User: Which surface does this 85-residue minibinder cover on its target, the chemotaxis phosphatase CheX-like domain-containing protein from a Deltaproteobacteria bacterium?

Target: MSLRNSWGRNFQGMRDLIRQIFPEIMEKMFFMVPEELEGGTLMPRGDFVAEITLQGEREITVRILVPESLASAMAKNLLPDEEPSGERLKDILKELANMLGGNLIVSLGSGWKLGLPRVYEGVEAFGLIGGIEPALEYDIDGEPLAIYLEE

Starting binder: DSYLEYIQRALDQIVEVLGEGNYPILIKALEYLYEALQKEKEITLSKIEDEEKREKIKKAFDEKGEEIKELKKEVERRKEEAERQ

Reply: It covers a target helix around F126 and a loop around M43 and R45, using its own first two helices. All structures and binding outcomes here are computed, with no experiment behind them.

User: Good or bad for binding: Y6F with A10L?

Reply: Very bad, by prediction, so the starting design remains the incumbent. In binder helix 1, Y6 lies against target R45 and G46 and hydrogen-bonds to the G46 backbone, while A10 meets target F126. The variant cannot be placed reliably. Losing the hydroxyl or crowding F126 could be responsible.

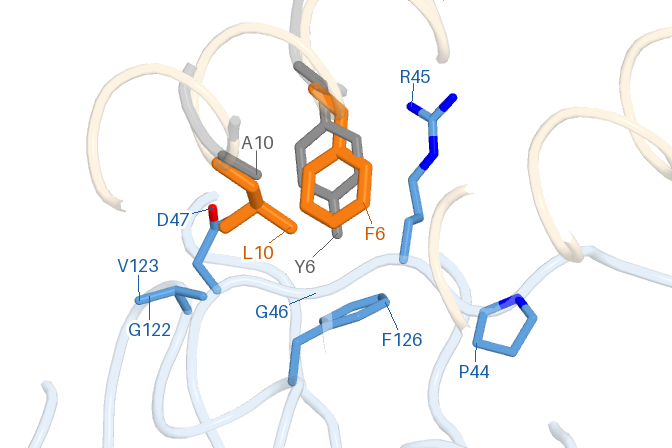
Y6F and A10L near target R45, G46 and F126, with old side chains gray, new ones orange and target residues blue. These views use one predicted model apiece and draw its polar contacts as dashes; the text follows the consensus of the predictions, so the two can differ.

User: Is I25L an upgrade over the incumbent?

Reply: Yes, a predicted upgrade, and it carries forward. In binder helix 2, I25 touches target G127, whereas leucine reaches E124 too. Branching farther from the backbone may fit this helical surface better, even though binder R9 now sits near the similarly positive target R45.

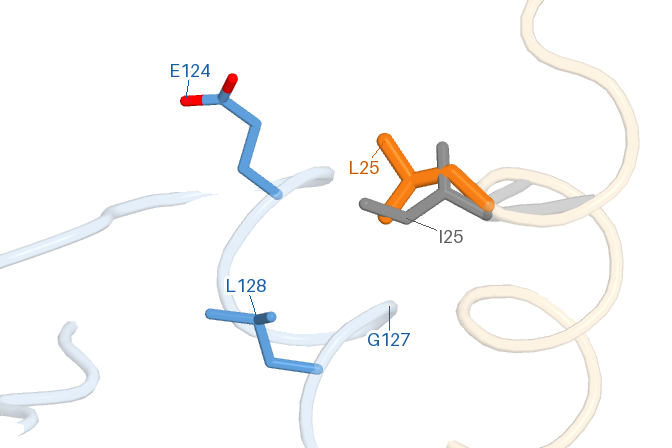
I25L beside target E124, G127 and L128.

User: Is the binder worse after Y3A, Y6I and E40L?

Reply: Yes, it is expected to bind far worse, and they are dropped. In the incumbent, Y3 grazes target P44 and R45, Y6 hydrogen-bonds to target G46, and E40 has no stable partner. No dependable pose emerges. Both steps replacing Y6 fare badly, which suggests it matters, though neither isolates it.

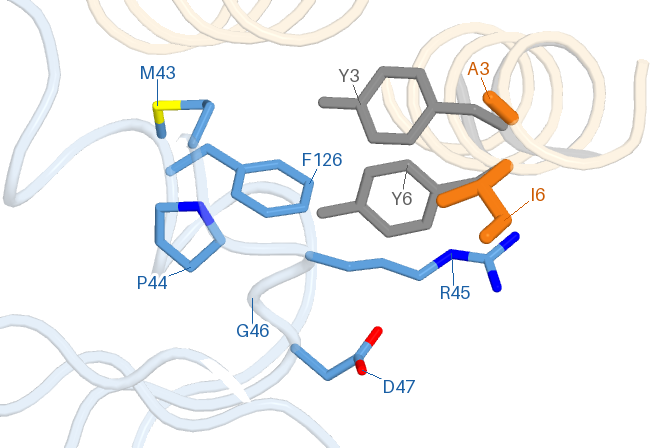
Y6I and Y3A laid onto the earlier pose, near target P44, R45 and G46.

User: Is binding gained or reduced with Q13F, I14R and L25K?

Reply: Sharply reduced in the prediction, so the incumbent stays. Binder Q13 skims target G122 and V123, I14 rests on V123, and L25 on E124 and G127. The new contacts are too uncertain to read, but burying charges in place of two hydrophobic side chains is plausibly costly.

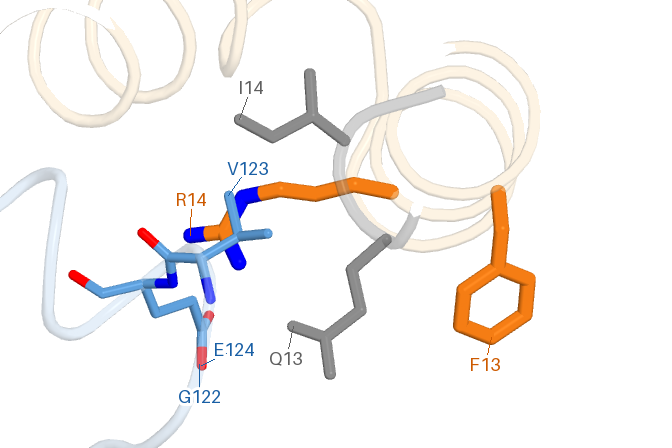
I14R and Q13F laid onto the earlier pose, near target G122, V123 and E124.

User: Are D1R and Y32E good or bad for binding?

Reply: Bad, by a large computed margin, and neither is kept. Binder residue 1 retains its backbone hydrogen bond to target R45. Binder Y32 leans on target L65, F126 and I129, but glutamate instead meets G130 and hydrogen-bonds to the G131 backbone as the pose shifts. That hydrophobic patch probably suits a ring better than a charge.

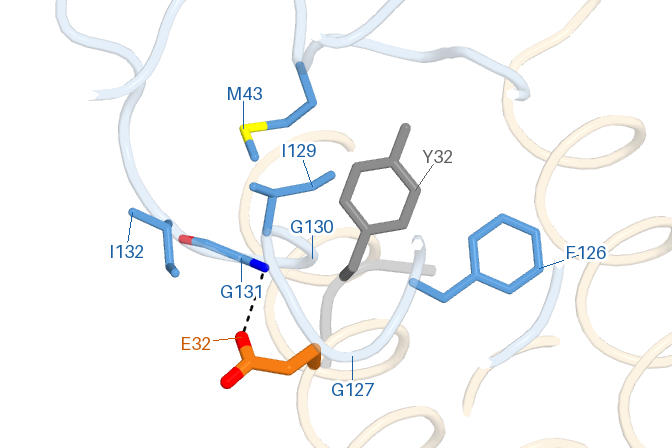
Y32E near target F126, I129, G130 and G131.

User: Do L25N and A36N upgrade the incumbent?

Reply: No, they are a steep predicted downgrade. Beforehand, binder L25 covers target E124 and G127, and binder A36 brushes target M43; afterwards, there is no trustworthy placement. Polar amides may suit these spots poorly, but their effects cannot be separated.

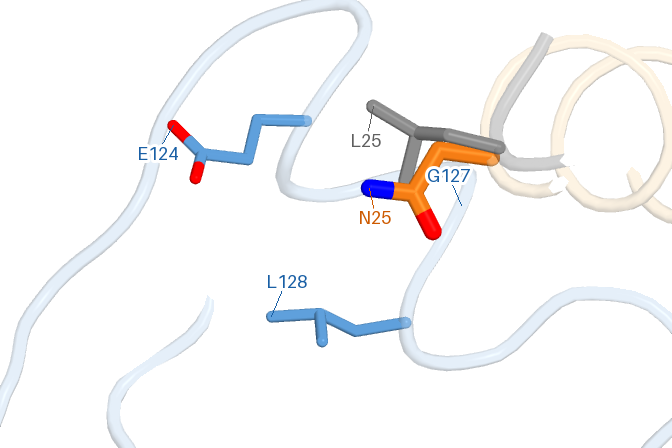
L25N beside target E124, G127 and L128.

User: Does it bind worse after D1N and L26A?

Reply: Yes, modelled binding is worse, and both are discarded. The binder's first residue loses its backbone hydrogen bond to target R45, and position 26 its faint touch on target V123. Binder L25 also slips off target G127 and onto V123. Either mutation could be the cause.

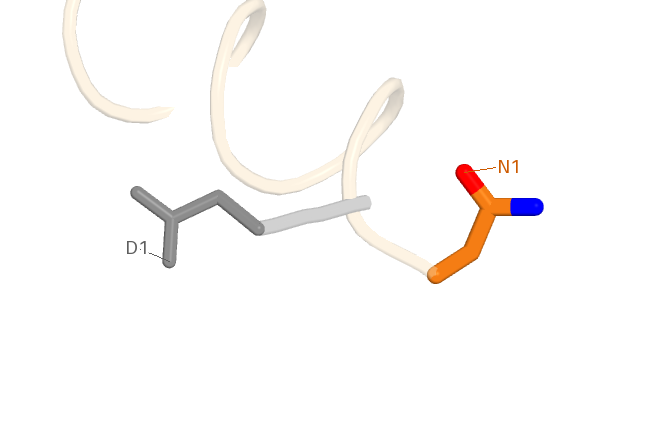
D1N with the old binder laid onto the new pose and no target residue close enough to draw.

User: Is binding gained or reduced with E35F and E40A?

Reply: Greatly gained, as predicted, and both join the incumbent. In binder helix 2, A40 nestles against target M43, where glutamate has no lasting contact. Binder Y3, K39 and I43 add contacts along the same target loop. E35 grazes target G131, while F35 finds no steady partner. Removing a charge near methionine may let the helix settle, though neither mutation is tested alone.

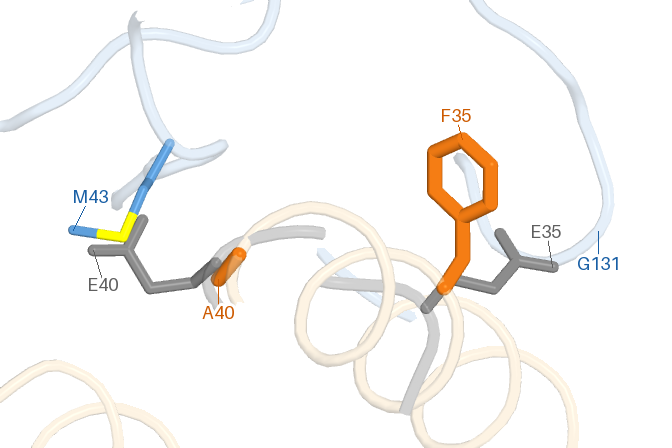
E40A and E35F with target M43 and G131.

User: Good or bad for binding: A40V?

Reply: Bad in the model, so alanine stays. Valine still touches target M43, but binder Y3 loses M43 and binder I43 loses target G40. The bulkier branched side chain probably props the surfaces apart.

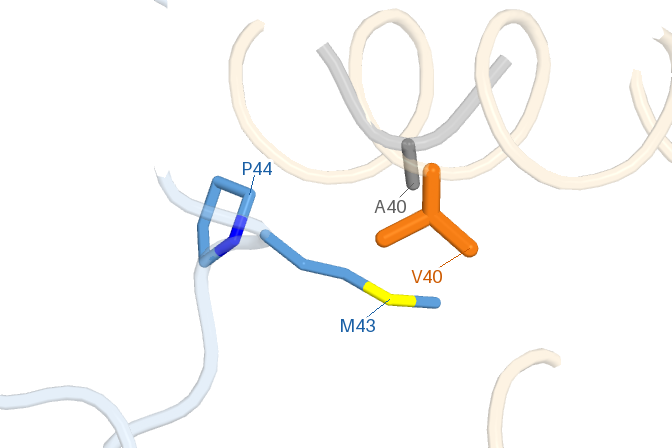
A40V beside target M43 and P44.

User: Is I43V an upgrade?

Reply: No, it is a predicted sideways move, and isoleucine stays. Binder I43 spans target G40 through M43, while the shorter valine reaches only M43. The contacts don't explain why this costs so little.

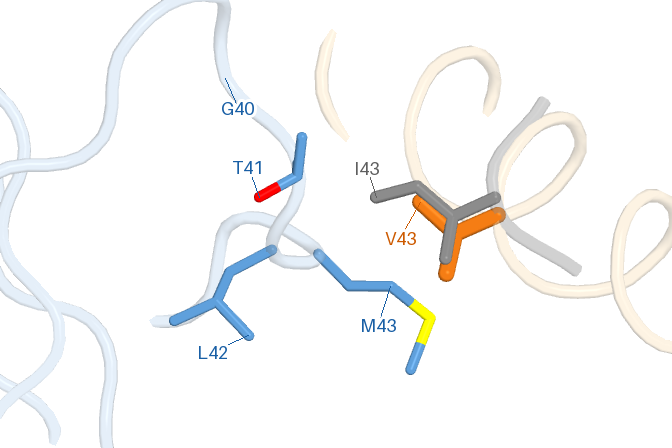
I43V beside target G40, T41, L42 and M43.

User: Is the binder worse after V17N?

Reply: No, it is expected to bind about the same, and the incumbent holds. V17 in binder helix 1 has no consistent target contact, and asparagine only skims target V123, so the position seems peripheral.

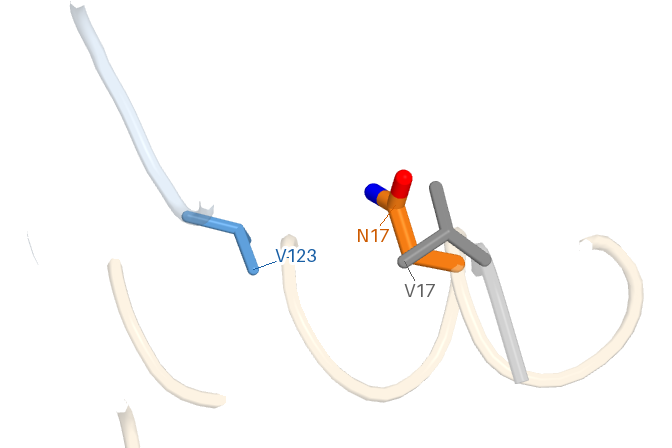
V17N beside target V123.

User: Is binding gained or reduced with K28G and R84N?

Reply: Neither; computed binding is about unchanged, so they are not adopted. Binder K28 lies over target G127 and G130, which glycine only brushes. Binder Y32 gains target G130 and binder F35 gains target P134, perhaps compensating. Position 84, in binder helix 3, has no stable contact either way.

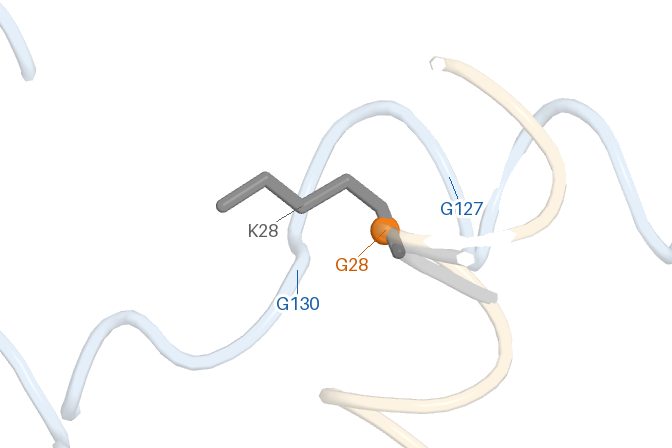
K28G beside target G127 and G130.

User: Good or bad: E5L, L25F and A60V?

Reply: Bad for predicted binding, so none is kept. Binder positions 5 and 60 stay off the interface. F25 keeps leucine's contacts with target E124 and G127 and adds L128, so the contacts don't explain the decline. The ring may be too bulky, or the other mutations may disturb the binder itself.

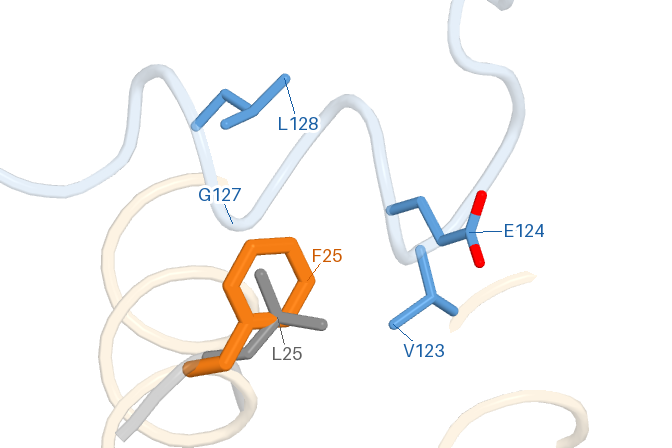
L25F near target V123, E124, G127 and L128.

User: Are K28P, A40E and I43A an upgrade?

Reply: No, they are a large modelled downgrade. Binder P28 still meets target G127 and G130, but proline tends to disrupt helices. Binder position 40 trades target M43 for P44, and A43 loses isoleucine's hold on that loop. Any of the three could contribute.

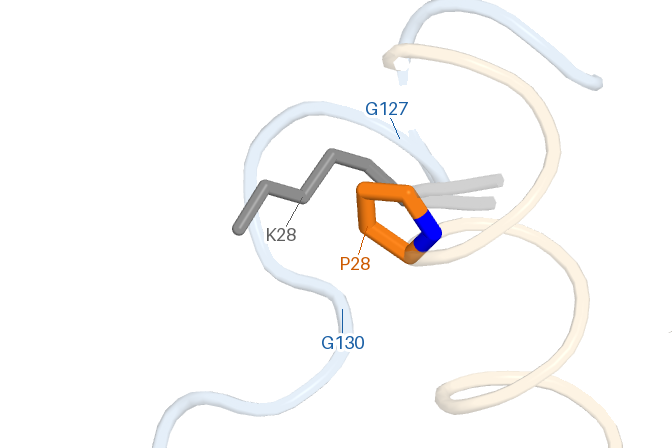
K28P beside target G127 and G130.

User: Does it bind worse with K28G alone?

Reply: No, predicted binding is about the same, and the incumbent stands. Contact with target G127 and G130 becomes faint, while binder Y32 again picks up G130. The lysine side chain appears dispensable.

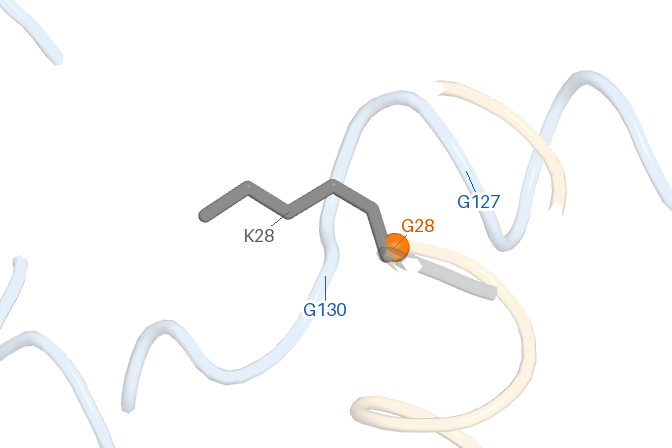
K28G with target G127 and G130.

User: Is binding gained or reduced with A10G, K28G and T44L?

Reply: Gained, by prediction, and all three carry forward. Binder T44 hardly reaches target M43, whereas leucine sits against it. The glycines make lighter contact, G10 with target F126 and G28 around target G127. Binder Y6, E31 and F35 gain target F126, G130 and P134, respectively. Since K28G alone is neutral, leucine's hydrophobic contact or the room left by A10G may help, but this step isolates neither.

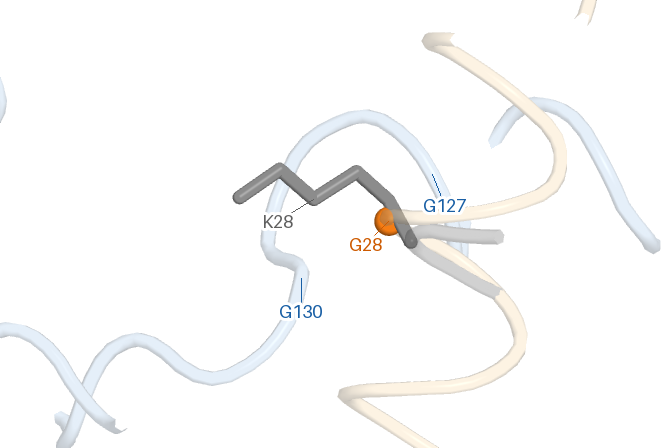
K28G near target G127 and G130.

User: Which design is best overall?

Reply: The one carrying A10G, I25L, K28G, E35F, E40A and T44L. It is predicted to bind far better than the start, with a confidently modelled interface.

Final binder: DSYLEYIQRGLDQIVEVLGEGNYPLLIGALEYLYFALQKAKEILLSKIEDEEKREKIKKAFDEKGEEIKELKKEVERRKEEAERQ

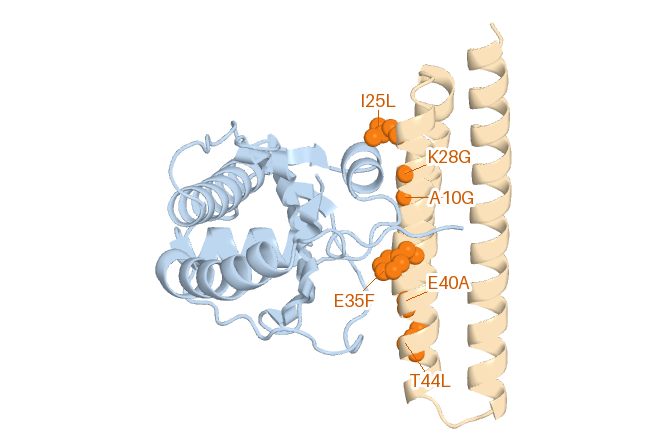
The whole final complex, with the target pale blue, the binder pale orange and side chains that differ from the start as orange spheres.

User: What does this target want from a binder?

Reply: The predictions favor mostly nonpolar cover of two patches. At the target helix, they favor an aromatic binder Y32 against target L65, F126 and I129, supported by binder A29 and L33. Binder I14 covers target V123, and leucine is the best side chain tried at binder position 25.

At the target loop, they favor keeping binder Y6, with its hydrogen bond to target G46, and surrounding target M43 with binder Y3, a small A40, isoleucine or valine at 43, and probably L44. Binder position 17 tolerates asparagine, and 28 tolerates glycine.

They disfavor valine at binder position 40. Judging less certainly from combined mutations, they also argue against replacing Y6, putting charges at binder positions 14, 32 or 40, making 25 polar or charged, and placing proline at 28.